The target is a polyhydroxyalkanoic acid system protein from Cellvibrionales.

Target sequence: MSSISISKSHNMSNMQLQSLVEGLGRDLQLKYGGNYQIKDNLVTYTYSGIKAQISFDKLEVNIQASLGFMMTAFKGAIEEKINLYLEEKIS

Starting nanobody, numbered sequentially along the chain: QVQLQESGGGLVQAGGSLRLSCAASGGTSGILVMGWFRQAPGKEREFVAASLVRFGFTYYADSVRGRFTISRDNAKNTVYLEMNSLKPEDTAVYYCAAAGEGDDKTLRAENFEFWGQGTQVTVSS

Here is the predicted structure of the unmutated complex.
């Protein structure tokens, strides 16, 4: 198993962030399939060897993902895409 | 039972290009990774390229990075290998392979569950 841990600072309100992380869970399910669950400020997405947890607090947005063994080779590409997404969406 | 069928192999001069196709059929919903291996005479089967089927991420062996491109058409359950700037050392039987989630640490041939019969690629100098 391999893991990804990414955090990004923000200047957004809790409302803006809640909407963003809930939308991300929904968009991942619509685009790739799988399941997501929302509890408070935490979105958990699961699909076929991936478990991703997306959350925020007053300082940061945090993404934690665990990757099955086969997916470890793709870790770098996945990290790059997550970082680009956060740069686009977080201000 | 997943079945894989390659096509597109052939003879090409050095510097040329070929496109391989691999169509998957039968029970494909459990496939996580599809990719390509190759085996030259007297050598072990070696990894070439792989793609995460649903997410589209790709990974390449160092020997082909920048020259080969793996892509896929999920509607047709088909992966492609576009091979450019071909060299004589690319001569091999190319095998399509697929795997589901497993406990293995790497993209090694022994961890792929399903295999095609192979297609010959020959690059003449």

All structures and binding outcomes described here came from computational prediction, not from measurement.

## Design 1

The first substitutions were F55->L/F57->L/E113->L. In the binder's CDR2, F55 lay against target Y32, Y47 and I50, and F57 against target F74, A77, I78 and K81. E113 in CDR3 had no stable contact.

The combination was predicted to be neutral, and the starting design remained the reference. L55 kept target Y32 and Y47, L57 kept A77 and I78, and L113 stayed off the interface. Binder R54 lost its hydrogen bond to target Y47. Leucine apparently preserved enough hydrophobic contact here, despite its shorter reach.

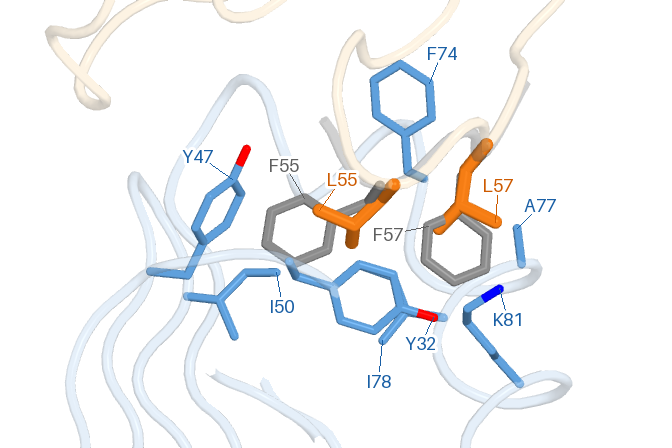
F55->L and F57->L near target Y32, Y47, F74 and I78, with old side chains gray, new ones orange and target residues blue. These views use one predicted model apiece and draw its polar contacts as dashes; only those that persist from model to model count as bonds in the text.

## Design 2

Next came L32->Y/L52->D/R54->S. Binder L32 in CDR1 touched target M71, L52 touched M71 and F74, and R54 rested on Y47 and hydrogen-bonded to it.

The modelled interface improved, making this the reference. Binder Y32 grazed target S48, D52 kept M71 and F74, and S54 stayed against Y47 while hydrogen-bonding to S48. Binder F55 gained target Y45 and M71, and F57 also reached M71, although Y59 lost A73. Smaller residues at 52 and 54 may have let the phenylalanines settle closer, but no substitution was tested alone.

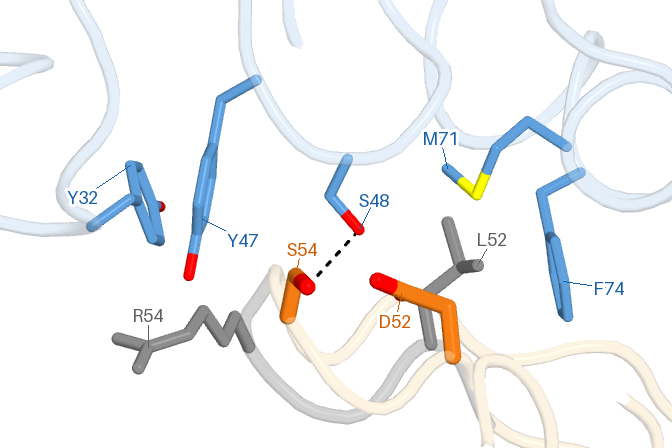
R54->S and L52->D beside target Y47, S48, M71 and F74.

## Design 3

In F55->D/D103->E/D104->I, the ring being replaced touched target Y32, Y45, Y47, S48, I50 and M71. In CDR3, D104 leaned on target F69, which D103 only brushed.

Computed binding went down sharply, and the binder could not be placed reliably. Putting a charge in a largely aromatic, hydrophobic site was a likely cause, though the CDR3 substitutions may have contributed.

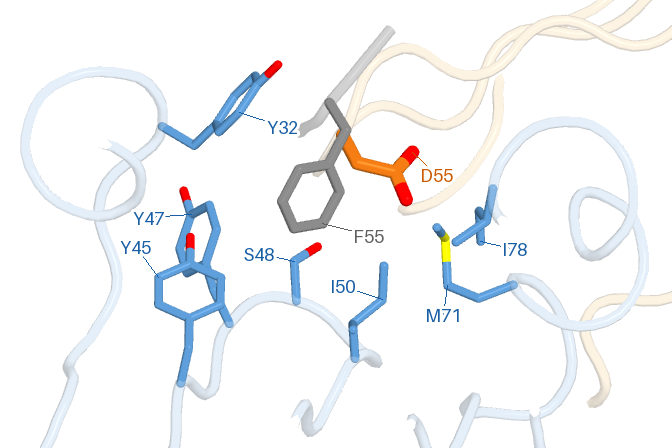
F55->D laid onto the reference's pose, among target Y32, Y45, Y47, I50 and M71.

## Design 4

F57->T/D103->W/D104->G changed the same aspartates near target F69, along with F57, which spanned target M71, F74, A77, I78 and K81.

The result was a large predicted loss, with no dependable model of the complex. Threonine was probably too small and polar to cover that helical surface, but its effect could not be separated from the CDR3 changes.

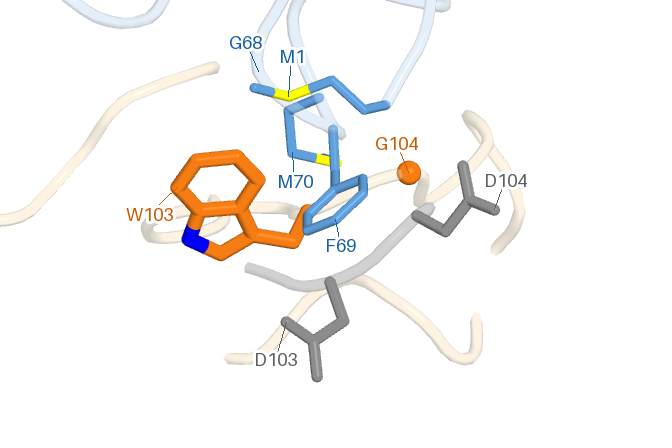
D103->W and D104->G laid onto the reference's pose, near target F69 and M70.

## Design 5

This design carried D52->F/K105->Y/L107->I. Binder D52 sat against target M71 and F74, K105 lightly touched F69 and M70, and L107 contacted A73.

The set was predicted to be strongly deleterious, and the binder's position became uncertain. The new rings may have crowded the interface, but there were no trustworthy contacts to show which substitution mattered.

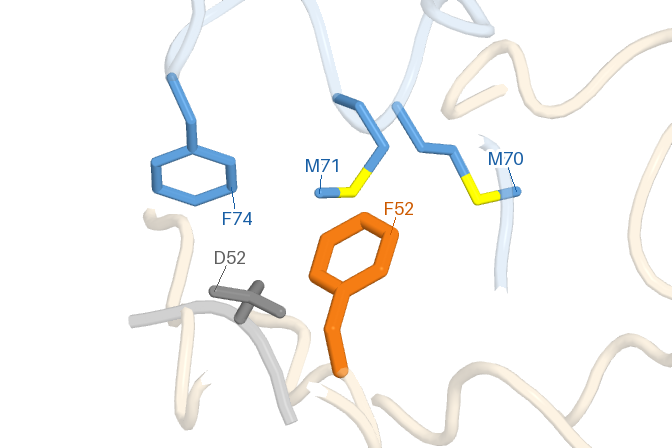
D52->F beside target M70, M71 and F74.

## Design 6

S51->F/D52->E altered neighbors in CDR2. S51 skimmed target F74, while D52 met both M71 and F74.

The modelled interface deteriorated. F51 found no lasting contact, while E52 kept its partners and hydrogen-bonded to target Y47. Binder S54 moved its hydrogen bond from target S48 to Y47, F55 exchanged I50 and M71 for K81, and Y59 regained A73. The loop seemed to have shifted, with the added polar bonding failing to repay the lost hydrophobic contact.

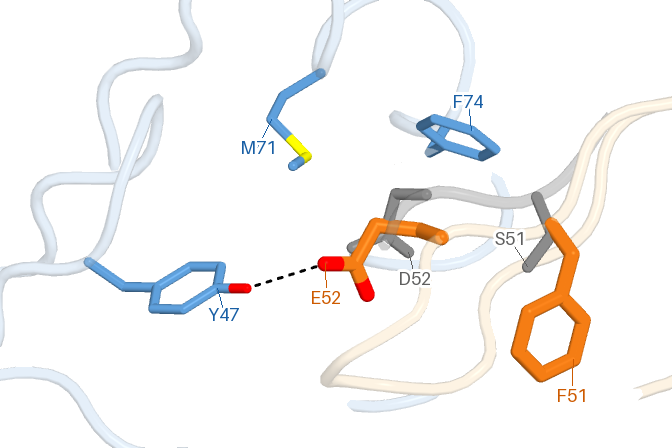
D52->E and S51->F near target Y47, M71 and F74.

## Design 7

With D52->Y/D103->I, the binder gave up one aspartate against target M71 and F74 and another at the fringe of F69.

Computed binding fell steeply, and no reliable arrangement emerged. As in design 5, a ring at 52 may have been hard to accommodate, although it was again not the only change.

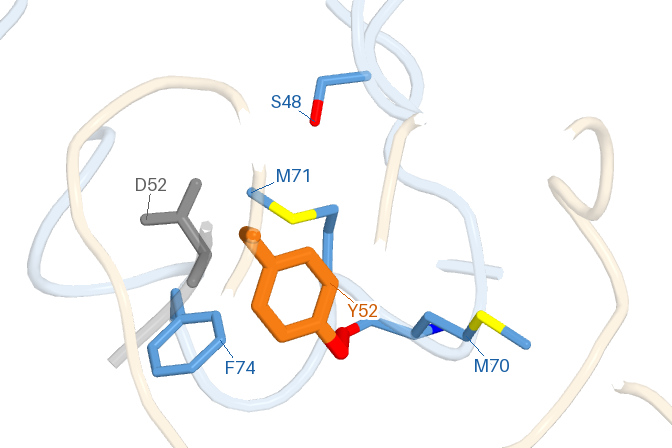
D52->Y near target S48, M70, M71 and F74.

## Design 8

The substitutions here were Y32->L/S51->M/D52->F. Binder Y32 and S51 made glancing contact with target S48 and F74, respectively, and D52 lay on M71 and F74.

This was a predicted loss. L32 rested on target S48, M51 still grazed F74, and F52 reached Y47, I50, M71 and F74, so a ring could fit at 52. However, binder F55 and F57 both lost target M71, and S54 again switched its hydrogen bond from S48 to Y47. The new ring may have gained contact at its neighbors' expense.

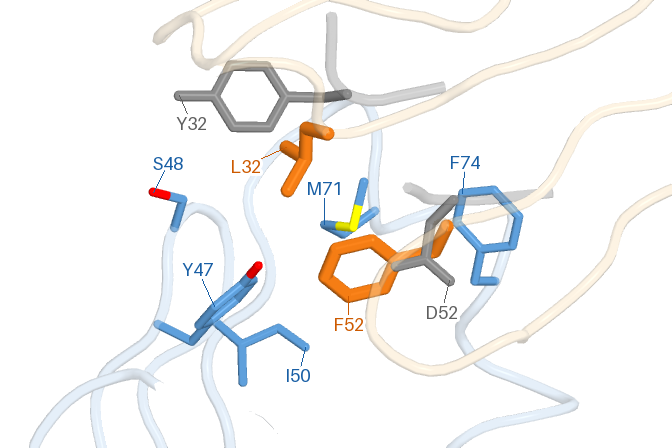
D52->F and Y32->L near target Y47, S48, I50, M71 and F74.

## Design 9

F57->K/Y59->E/F112->P replaced three aromatic residues. F57 covered target M71, F74, A77, I78 and K81, Y59 touched F74, and F112 in CDR3 just reached M70.

The modelled interface deteriorated badly, leaving no credible placement. Charges probably suited the hydrophobic surface around target F74 poorly, and proline may also have distorted CDR3.

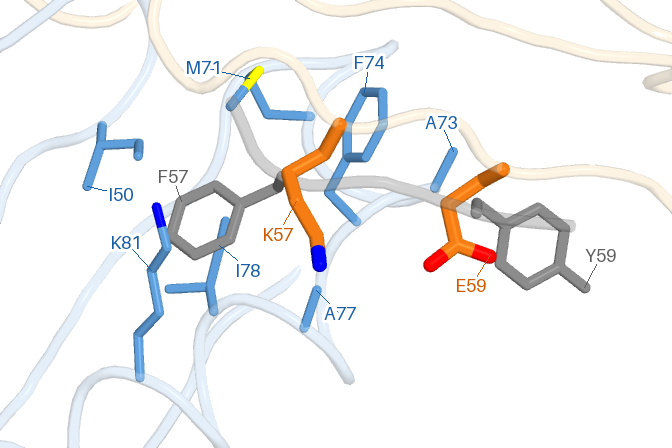
F57->K and Y59->E facing target A73, F74, A77, I78 and K81.

## Design 10

In Y59->L/G100->M, the outgoing tyrosine contacted target F74, and the CDR3 glycine lay at the edge of M70.

Computed binding went up, and this design became the reference. L59 touched both target A73 and F74, whereas M100 had no persistent contact. A compact hydrophobic residue plausibly fitted this part of the helix better, though M100 could have helped indirectly by shaping CDR3.

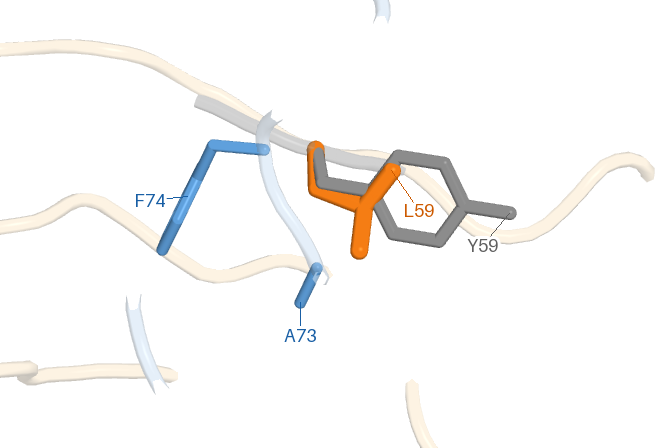
Y59->L beside target A73 and F74.

## Design 11

D52->Q/T58->S followed. Binder D52 still lay against target M71 and F74, and T58 lightly touched F74 and A77.

The pair was predicted to be beneficial and was carried forward as the new reference. Q52 and S58 kept the same partners, so the contacts did not explain the gain. Removing a charge beside hydrophobic residues, without adding a ring, was one possible reason.

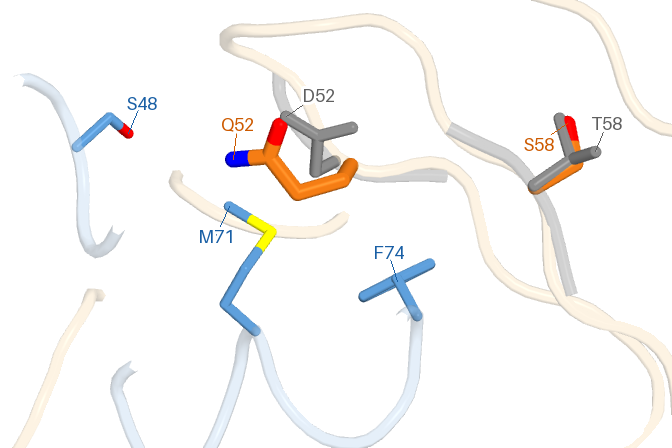
D52->Q and T58->S near target S48, M71 and F74.

## Design 12

F55->Q/K105->L involved both CDR2 and CDR3. F55 nestled among target Y32, Y45, Y47, I50 and M71, and K105 now rested on M70.

A large predicted loss followed, with the binder's placement unresolved. Together with design 3, this suggested that position 55 needed a hydrophobic side chain even when the polar alternative was uncharged. The part played by L105 remained unknown.

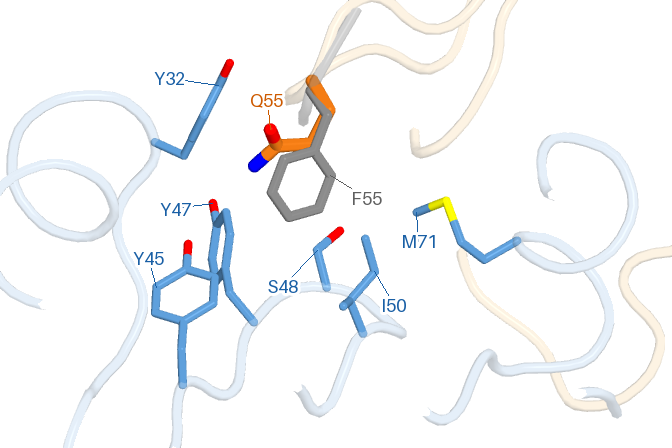
F55->Q laid onto the reference's pose, among target Y32, Y45, Y47, I50 and M71.

## Design 13

Y32->L/S54->Q changed the residues facing the target's S48 loop. Binder Y32 now hydrogen-bonded to the S48 backbone and touched S48 and M70. S54 contacted target Y47 and also hydrogen-bonded to S48.

Computed binding dropped substantially. L32 only brushed target S48 and M70, Q54 touched Y47 and S48 and kept its hydrogen bond, and binder F57 lost M71. Leucine could not replace the tyrosine's hydrogen bond, and the longer glutamine may have displaced CDR2.

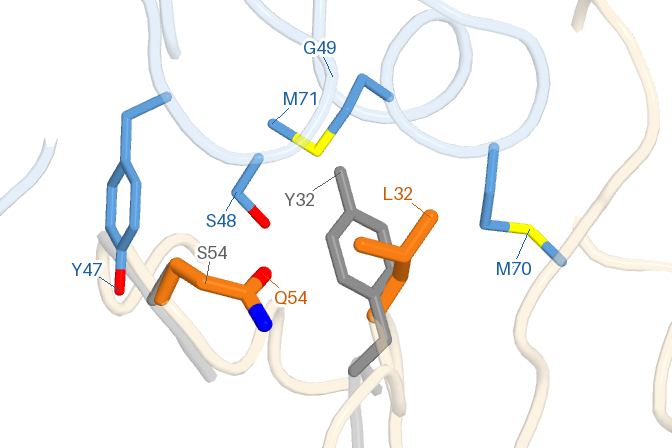
Y32->L and S54->Q near target Y47, S48, M70 and M71.

## Design 14

In S58->P/K105->G, the serine had marginal contact with target F74 and A77, and the lysine lay along M70.

The modelled interface scored about as well as the reference, which was retained. P58 kept the same light contacts, G105 skimmed target F69, M70 and A73, and binder L107 lost M70. Neither original side chain appeared essential.

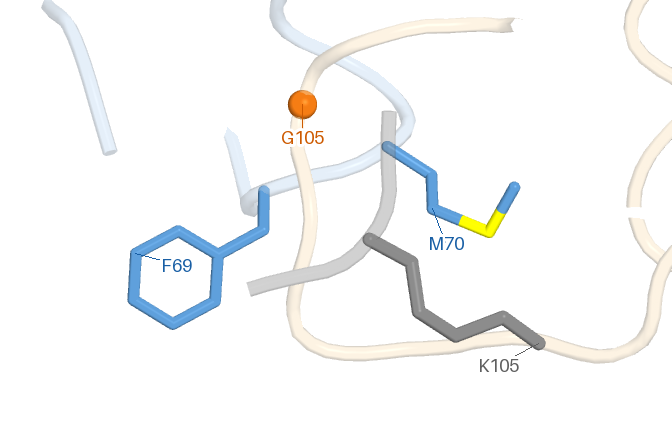
K105->G near target F69 and M70, with the reference binder laid onto the new pose.

## Design 15

A99->P/K105->T replaced two CDR3 residues that both touched target M70.

The combination was predicted to be highly deleterious. P99 stayed on target M70, but T105 contacted T72 instead. Binder Y32 lost its hydrogen bond to the target S48 backbone, while Q52 gained one to S48. Since glycine had been tolerated at 105, a reshaping of CDR3 by proline or threonine seemed likelier than a need for lysine.

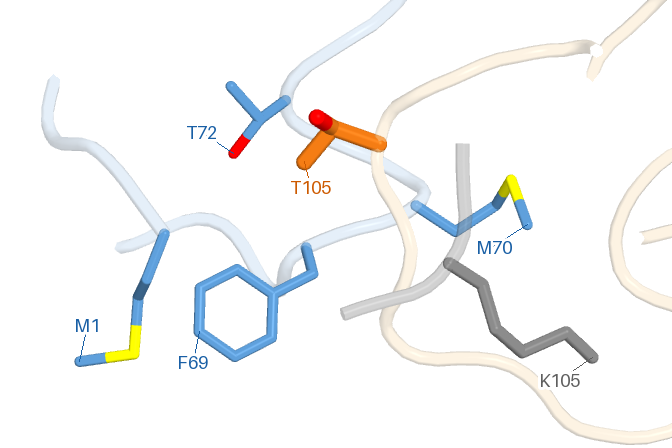
K105->T near target F69, M70 and T72, with the reference binder laid onto the new pose.

## Design 16

The next design was Y32->W/F55->L. Binder Y32 touched target M70 and S48, hydrogen-bonding to the latter's backbone. F55 contacted target Y32, Y45, Y47, I50 and M71.

The modelled interface deteriorated severely, and no convincing complex formed. L55 had been tolerated in design 1, which cast suspicion on the bulky tryptophan and its lack of a hydroxyl. However, F55 had gained partners since then and may have become harder to replace.

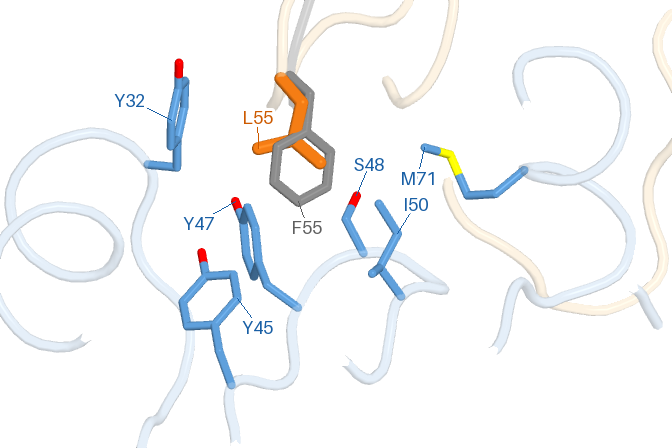
F55->L among target Y32, Y45, Y47, I50 and M71.

## Design 17

F57->V/A99->Q/K105->I replaced the ring spanning target I50, M71, F74, A77, I78 and K81, as well as two CDR3 residues on M70.

Computed binding went down heavily. V57 lost target I50 and M71, Q99 had no stable partner, and I105 touched F69 and M70. Binder L107 lost target M70, and binder Y32 traded its close fit against S48 for M71. Valine's short reach and disruption around M70 probably both contributed.

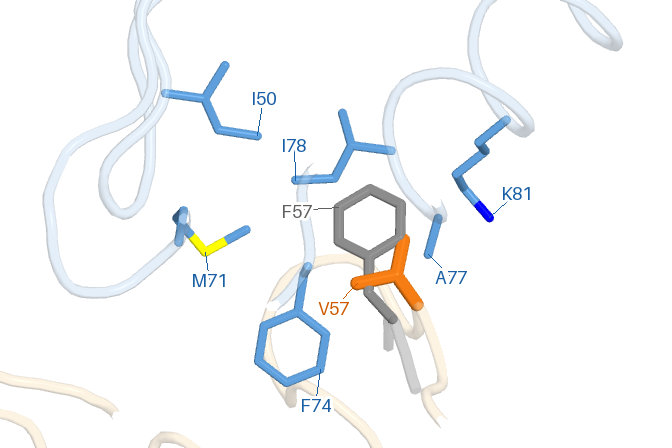
F57->V facing target I50, M71, F74, A77, I78 and K81.

## Design 18

In F57->I/L59->S, the phenylalanine again bridged target I50, M71, F74, A77, I78 and K81, and the leucine covered A73 and F74.

The outcome was a predicted loss. I57 retained only target F74, A77 and I78, while S59 kept its partners and hydrogen-bonded to the A73 backbone. Binder Y32 gained target Y47 and M71, and Q52 hydrogen-bonded to Y47, but V33 lost F74 and S54 lost its bond to S48. The new hydrogen bonds apparently could not offset the thinner hydrophobic cover.

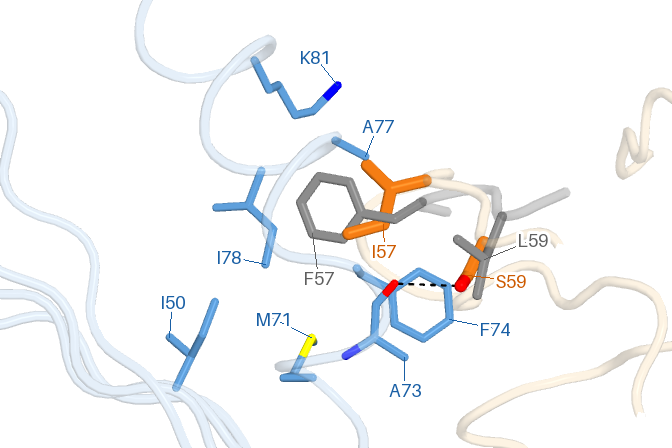
F57->I and L59->S near target I50, M71, A73, F74, A77 and I78.

## What the predictions favor

The best design overall was design 11, carrying L32->Y/L52->Q/R54->S/T58->S/Y59->L/G100->M. Its interface was confidently modelled, and its computed binding was far above that of the starting nanobody.

Final sequence: QVQLQESGGGLVQAGGSLRLSCAASGGTSGIYVMGWFRQAPGKEREFVAASQVSFGFSLYADSVRGRFTISRDNAKNTVYLEMNSLKPEDTAVYYCAAAMEGDDKTLRAENFEFWGQGTQVTVSS

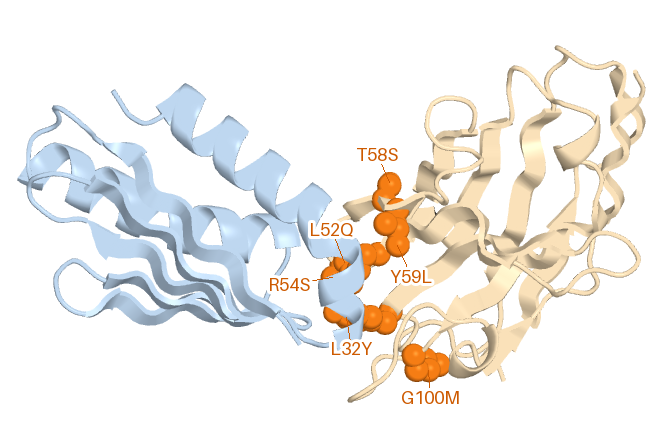
The whole final complex, with the target pale blue, the binder pale orange and side chains that differ from the start as orange spheres.

The predictions favor a hydrophobic core built on CDR2. Binder F55 fills the site formed by target Y32, Y45, Y47, I50 and M71, while F57 extends from I50 and M71 along the helix to K81. Leucines were tolerated at these positions early on, but every design with a polar or charged residue at either had a large predicted loss. Position 59 suits a compact hydrophobic residue against target A73 and F74, which binder L107 also covers.

Around that core, the models favor tyrosine at binder 32 and serine at 54, both hydrogen-bonding to target S48, and an uncharged, non-aromatic residue such as glutamine at 52. Binder V33, A99, K105 and L107 surround target M70, although the lysine appears dispensable.

The changes to avoid are polar or short side chains at 55 and 57, rings at 52, and extra hydrogen bonds gained at the cost of hydrophobic contact. Because substitutions were always made in groups, each of these preferences remains an inference.